The target is a DUF4398 domain-containing protein from Spongiibacter. Its site consists of helical surfaces and an adjoining loop, and the binder is a 116-residue nanobody.

Target sequence: MRKLLIFSLFIALMAGCSSTPEEPVPVVNEQAEREQELNEQLQTAIGFANKGHYYVAEDQLKVIANEPRNKTSLRQQALTQLTLLYLNKDNPRANTARATRSLDQLNVLNNGRSGDNTAIFTALGYALEARISLEEAQRKVEESARTQQVLMQEINALQIALDKLRQLSLQ

Starting nanobody: QLQLVESGGGLVQAGGSLRLSCTASGSTKYMGWFRQGPGKEREFVAYIRISSGTTYYADSVKGRFTISRDNAKNTLYLQMNSLKSEDTAVYYCAAAREAFQFLDVWGKGTRVTVSS

Backbone model:
């Protein structure tokens, strides 16, 4: 009798090593429900972004990201999505300055800690840095092309003047 | 390898000022200050992206602390004004060698104690 009870109790206690079986407190249940609601709001914002409703998605993601009482992991997810939104070329509000600011805020929330979001942050960083470098290179190409165009116009003007001088000398 | 050397910690009365320094032995893209108070988790204080000079501050220190950098000396500063007892902590300098990368280099910390 006692040995069978001890076996049953040991299995339950061993399975829950640090836990005492206790009923969930209302605060824990309320917190879980709020957390689920916020996760649904995040998914709704992502859905808007996927359907091309960029302004609505941005606004909703900012609300989630900028509320300091929200769980850090949720704010990190919102900032990840904001960074992606600002890198999406179809988004009229996309630009590297907004993406950089969003990614910097994500870095602040990472709080110098290595974790599951470090790989995502690093990948977004590589993408953003590559895009910034591409934009700078494109600007340099455009500047060089404009300079070449001005020089070609000057060469053409000089050639016309030299042709006129040659015609005058044949007279 | 990148190393960070901190200085400037000490004892100061509430309402006073203190300036922390952090010299990096090599190139950095991001630098920042974090702190850990008694019985608390490490928390963000201030942060600068070197290329643009863009700065970020924790709400608890905005208006009182100023982060800055001397590019020629690879030295990060934290000017702390209007100090409160809540600012008592070990202050850590941290850096990333690449833009938008994890802050993976840390100093040993310098202790700041604010007495009332």

All structures and outcomes here come from computation, with nothing measured in the laboratory. Residues are numbered sequentially along each chain, not by an antibody scheme. Each mutant is built on and compared with the current lead, initially the starting nanobody.

## Mutant 1

Q: Binder Tyr56 rests against target Asp104 and hydrogen-bonds to it. What does p.Tyr56His do?

A: It causes a large predicted loss, and the complex cannot be modelled reliably. Histidine can also donate a hydrogen bond, but may lack the reach of tyrosine's hydroxyl.

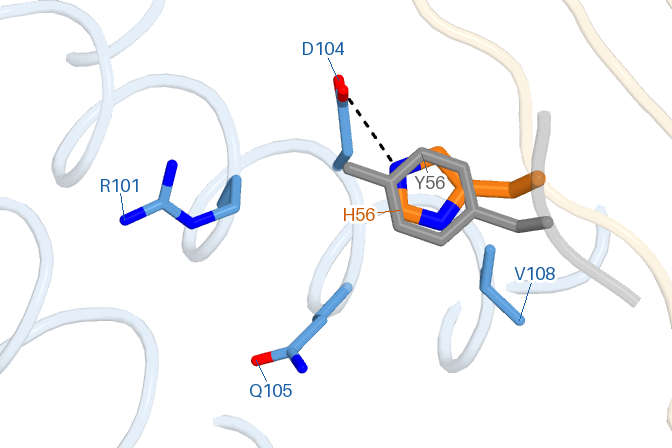
Binder p.Tyr56His, with the old side chain gray, the new one orange, and target Arg101, Asp104, Gln105 and Val108 blue. Here and below, any dashes link polar atoms that lie close in one sampled model; a bond that most other predictions lack is treated as absent in the text.

## Mutant 2

Q: Binder Tyr30 grazes target Asp104, the partner of binder Tyr56. What if p.Tyr30Arg accompanies p.Tyr56His?

A: The predicted loss is again large, with no dependable pose. Arginine might pair with aspartate in principle, but here it fails to offset the histidine substitution.

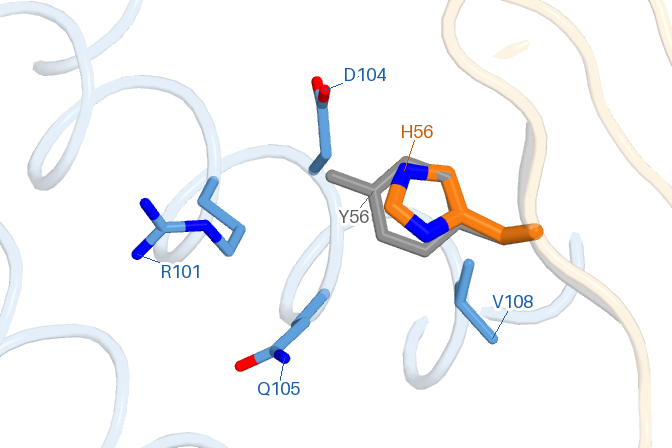
Binder p.Tyr56His, overlaid on the lead's pose, near target Arg101, Asp104, Gln105 and Val108.

## Mutant 3

Q: Binder Arg49 touches target Thr100 and forms a salt bridge with Asp104, while binder Phe100 lies against target Leu103, Gly125, Leu128 and Glu129. How do p.Arg49Lys and p.Phe100Arg fare?

A: Together they bring a large predicted loss, and the nanobody's placement is uncertain. Lysine keeps the charge but lacks arginine's forked tip, and the new arginine brings charge to a largely nonpolar patch. Either could be responsible.

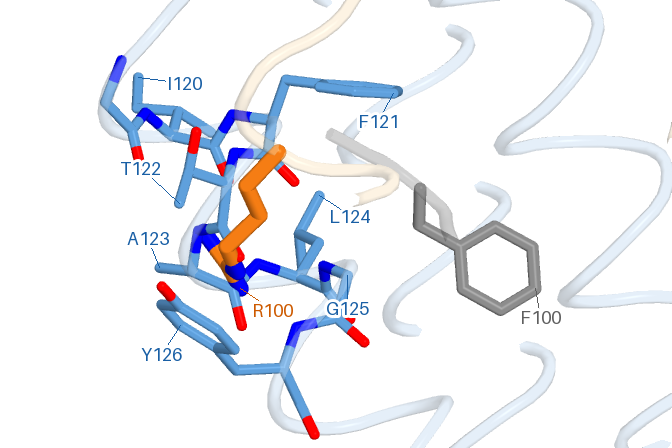
Binder p.Phe100Arg, overlaid on the lead's pose, beside target Ala119 through Tyr126.

## Mutant 4

Q: Binder Tyr30 brushes target Asp104, and binder Tyr47 contacts target Asp104 and Val108 while hydrogen-bonding to Asn107. What follows from p.Tyr30Pro with p.Tyr47Ala?

A: A predicted gain makes this the current lead. Pro30 has no stable contact and Ala47 only skims target Val108, but binder Gln101 and Leu103 gain backbone hydrogen bonds to target Asn107. Removing bulk may let their loop settle closer, though neither substitution can be credited alone.

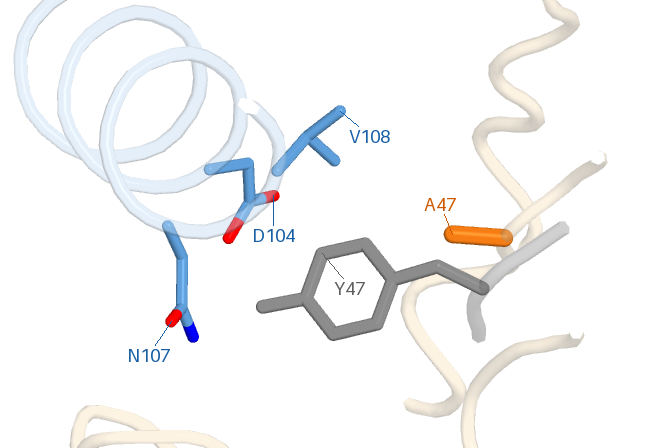
Binder p.Tyr47Ala beside target Asp104, Asn107 and Val108.

## Mutant 5

Q: Binder Arg49 meets target Thr100 and Asp104, and binder Phe102 now lies against target Asn110, Gly112, Arg113, Ser114 and Phe121. What is the effect of p.Arg49Tyr plus p.Phe102Leu?

A: The result is a large predicted loss, without a trustworthy structure. Tyrosine cannot form the salt bridge and leucine offers less surface than phenylalanine, so both may contribute.

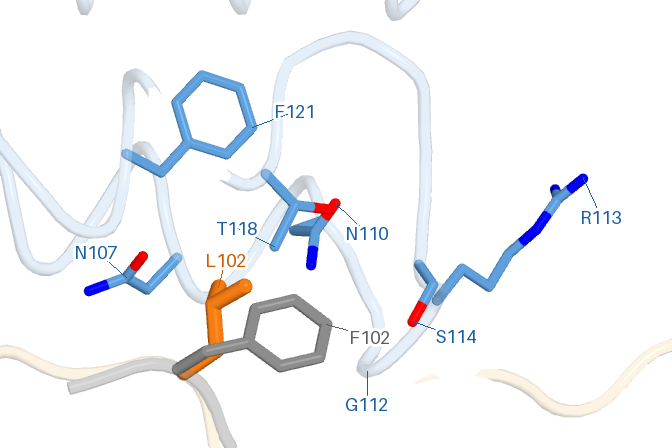
Binder p.Phe102Leu among target Asn110, Gly112, Arg113, Ser114 and Phe121.

## Mutant 6

Q: In the current lead, binder Phe100 sits among target Thr100, Leu103, Gly125, Leu128, Glu129 and Ile132. How does p.Phe100His compare?

A: This substitution alone produces a large predicted loss. No reliable pose emerges, but a smaller, more polar ring probably suits this hydrophobic patch poorly.

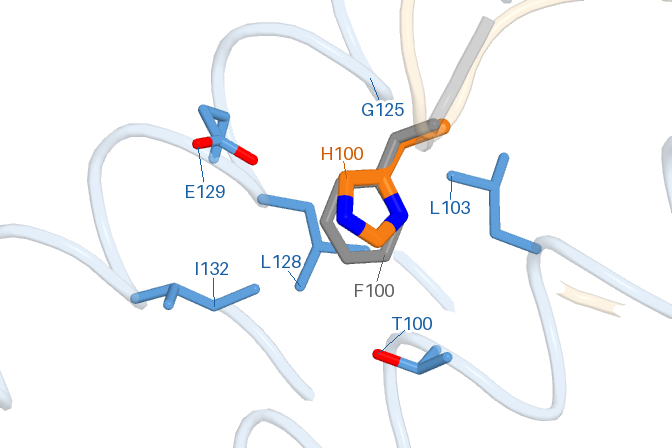
Binder p.Phe100His facing target Leu103, Gly125, Leu128 and Ile132.

## Mutant 7

Q: Against that same helical patch, what happens with binder p.Phe100Val?

A: Another large predicted loss follows, with the placement unresolved. Hydrophobicity alone seems insufficient: short, branched valine probably cannot span the surface that the ring covers.

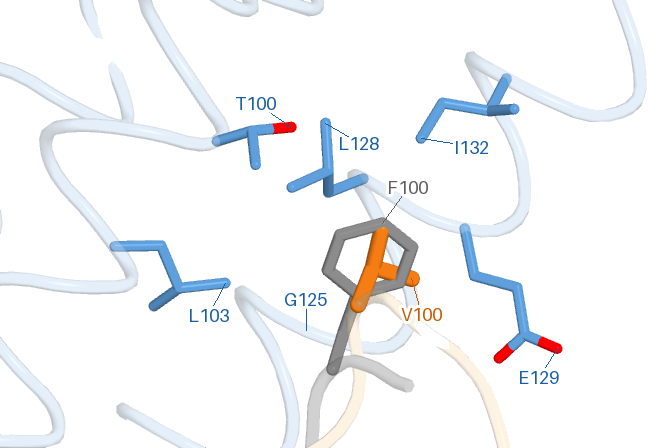
Binder p.Phe100Val facing target Leu103, Gly125, Leu128 and Ile132.

## Mutant 8

Q: Binder Phe100 covers the patch around target Leu128, and the backbone of binder Gln101 hydrogen-bonds to target Asn107. What about p.Phe100Trp with p.Gln101Lys?

A: The pair gives a large predicted loss and no convincing complex. Tryptophan may be too bulky, or lysine's charge may be unwelcome; their effects cannot be separated.

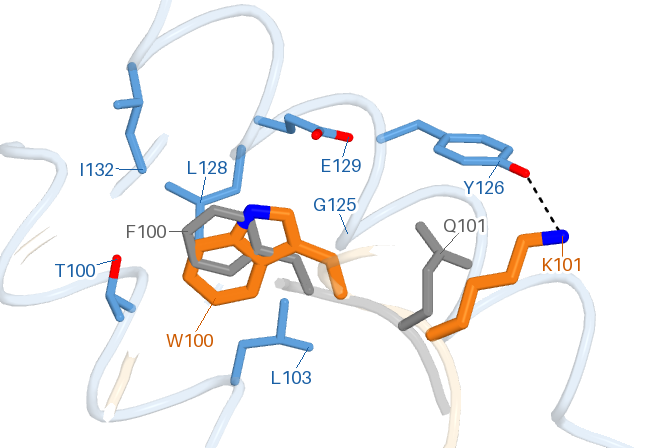
Binder p.Phe100Trp and p.Gln101Lys near target Leu103, Gly125, Tyr126, Leu128 and Glu129.

## Mutant 9

Q: Starting from those same contacts, where do binder p.Phe100Asp and p.Gln101Leu take the design?

A: They lead to a large predicted loss, with contacts too uncertain to read. Aspartate would put a negative charge near the target's leucines and Glu129, a plausible penalty, although the binder's new leucine may also matter.

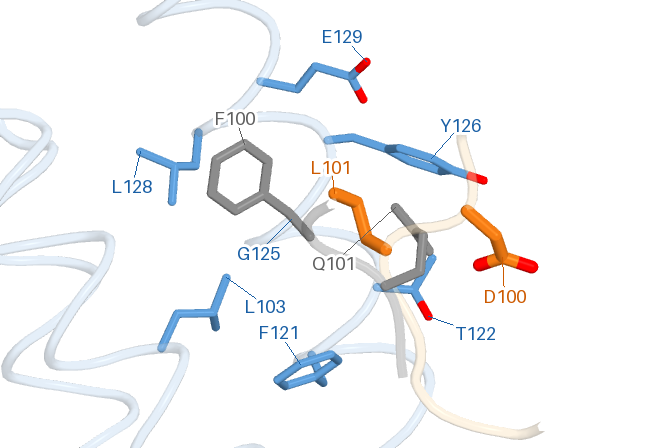
Binder p.Phe100Asp and p.Gln101Leu, overlaid on the lead's pose, near target Leu103, Phe121, Gly125 and Glu129.

## Mutant 10

Q: Binder Gln101 bonds through its backbone to target Asn107, and binder Phe102 contacts the target's loop and Phe121. What comes of p.Gln101Gly with p.Phe102Pro?

A: They yield a predicted gain, and both join the current lead. Each new residue only grazes target Asn107, whose hydrogen bond with the backbone of binder Leu103 gives way to one with that of binder Phe100. Binder Phe100 also leaves target Leu103, and binder Trp106 leaves target Gly112. These contacts do not explain the gain. Perhaps flexible glycine beside rigid proline favors a suitable turn.

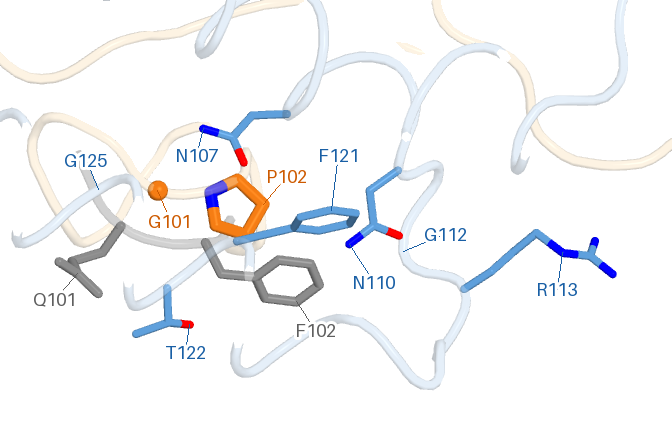
Binder p.Gln101Gly and p.Phe102Pro near target Asn107, Asn110, Arg113 and Phe121.

## Mutant 11

Q: Binder Phe100 now touches target Thr100, Gly125, Leu128, Glu129 and Ile132 and bonds to Asn107, which binder Pro102 brushes. How do p.Phe100Gln and p.Pro102Trp perform?

A: The predicted loss is large. Gln100 retains only target Leu128 and Glu129. Trp102 meets target Asp104, Asn107 and Val108, and binder Tyr56 also reaches Val108. The added contacts apparently cannot make up for losing the phenyl ring, proline's constraint, or both.

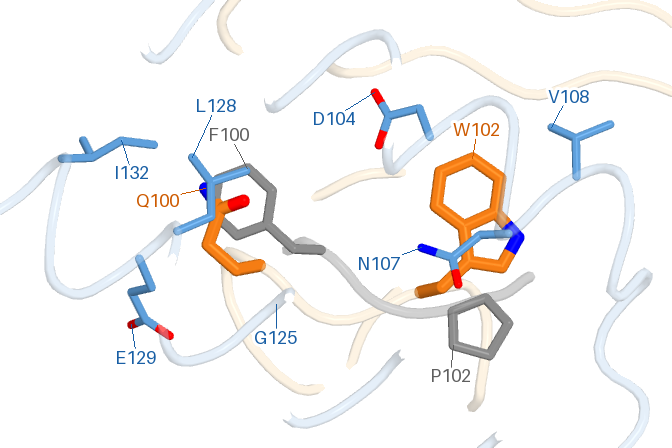
Binder p.Phe100Gln and p.Pro102Trp with target Asp104, Asn107, Val108, Leu128 and Glu129.

## Mutant 12

Q: Binder Pro30 makes no lasting contact with the target. What does p.Pro30Phe change?

A: It delivers a predicted gain and becomes the current lead. Phe30 lies across target Asp104, Asn107 and Val108. Binder Phe34 reaches target Val108, binder Arg42 adds a hydrogen bond to target Asn111, and binder Phe100 regains target Leu103 while losing its bond to Asn107. The new ring covers the residues that binder Tyr47 touches in the starting design, so it may fill vacated space.

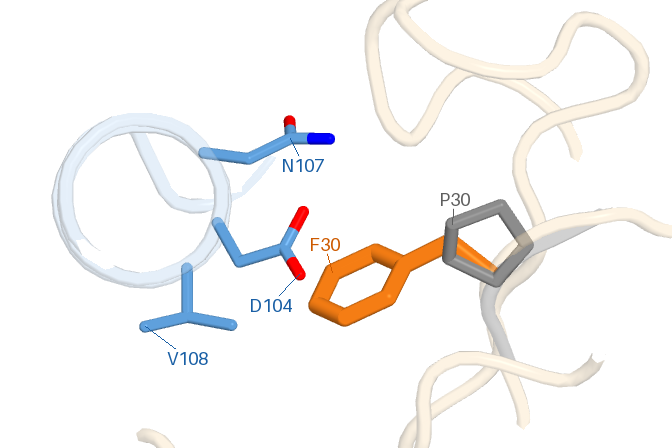
Binder p.Pro30Phe against target Asp104, Asn107 and Val108.

## Mutant 13

Q: Binder Tyr56 rests on target Arg101, Asp104 and Gln105, hydrogen-bonding to Asp104, and the backbone of binder Gly101 now bonds to target Asn107. What results from p.Tyr56Ser and p.Gly101Leu?

A: A large loss is predicted. Ser56 has no persistent contact, while Leu101 meets target Thr122, Gly125 and Tyr126. The salt bridge from binder Glu41 to target Arg113 also disappears. Serine is probably too short to replace tyrosine, and leucine may displace the binder's loop.

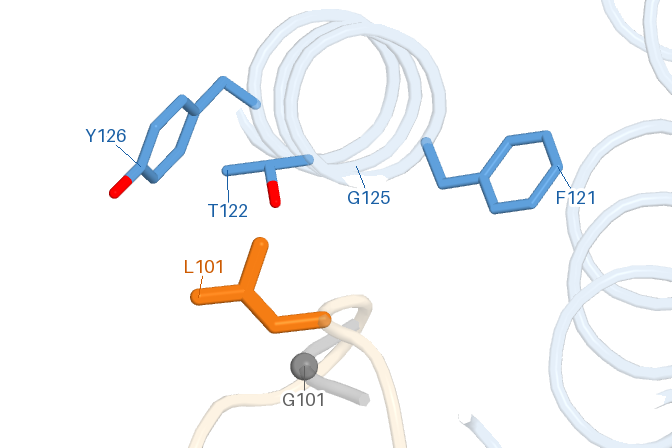
Binder p.Gly101Leu beside target Phe121, Thr122, Gly125 and Tyr126.

## Mutant 14

Q: Binder Phe30 covers target Asp104, Asn107 and Val108, and binder Pro102 now leans on target Phe121. How does the design respond to p.Phe30Ser with p.Pro102Thr?

A: It suffers a large predicted loss. Ser30 makes no steady contact, and Thr102 touches target Asn110. Binder Phe34 loses target Val108, and binder Arg42 and Leu103 each give up a hydrogen bond. Reduced aromatic packing and a looser loop are both plausible causes.

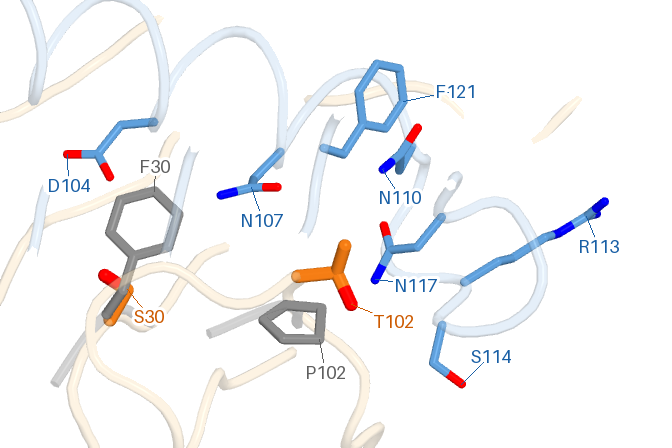
Binder p.Phe30Ser and p.Pro102Thr near target Asp104, Asn107, Asn110 and Phe121.

## Mutant 15

Q: Binder Phe100 spans the patch including target Leu103 and Ile132, and binder Gly101 bonds to target Asn107. What do p.Phe100Met and p.Gly101Asn bring?

A: They bring a predicted loss, though not a large one. Met100 keeps target Thr100, Gly125, Leu128 and Glu129 and adds a backbone bond to Asn107, but misses target Leu103 and Ile132. Asn101 makes only glancing contacts, and binder Pro102 shifts from target Phe121 to Asn107. Long, nonpolar methionine may partly imitate the ring, though its effect is not isolated.

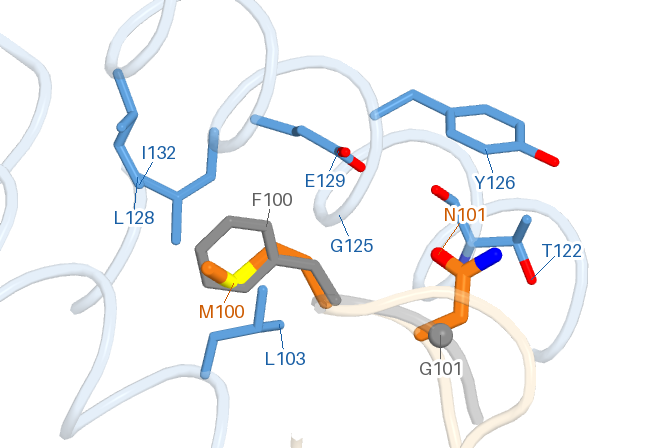
Binder p.Phe100Met and p.Gly101Asn near target Leu103, Gly125, Tyr126, Leu128 and Ile132.

## The final design

Mutant 12 ranks best overall, a large predicted gain over the start. Relative to that nanobody, it carries p.Tyr30Phe, p.Tyr47Ala, p.Gln101Gly and p.Phe102Pro, and its interface is modelled with confidence.

Final sequence: QLQLVESGGGLVQAGGSLRLSCTASGSTKFMGWFRQGPGKEREFVAAIRISSGTTYYADSVKGRFTISRDNAKNTLYLQMNSLKSEDTAVYYCAAAREAFGPLDVWGKGTRVTVSS

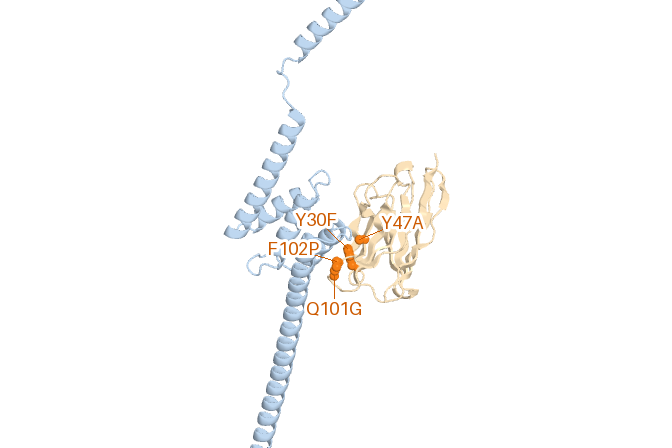
The final complex, with the target pale blue, the binder pale orange, and side chains that differ from the start as orange spheres.

## What the target wants

The predictions favor aromatic side chains on the target's helices: binder Phe100 on the patch around target Gly125 and Leu128, binder Tyr56 hydrogen-bonded to target Asp104, and binder Phe30 over target Asn107 and Val108, with a small residue at binder position 47. They also favor binder Gly101 and Pro102 as a pair, in a loop whose backbone bonds to target Asn107.

Around this core, the model keeps salt bridges from binder Arg49 to target Asp104 and from binder Glu41 to target Arg113. Binder Phe34, Arg42, Phe44 and Trp106 engage the target from Val108 to Gly112. None of these supporting residues is tested alone.

The substitutions that the predictions most clearly disfavor are histidine or valine at binder position 100 and histidine at 56. Paired substitutions suggest, less directly, avoiding polar, charged or oversized residues at 100, serine at 30 or 56, and replacement of Arg49 or the glycine–proline pair.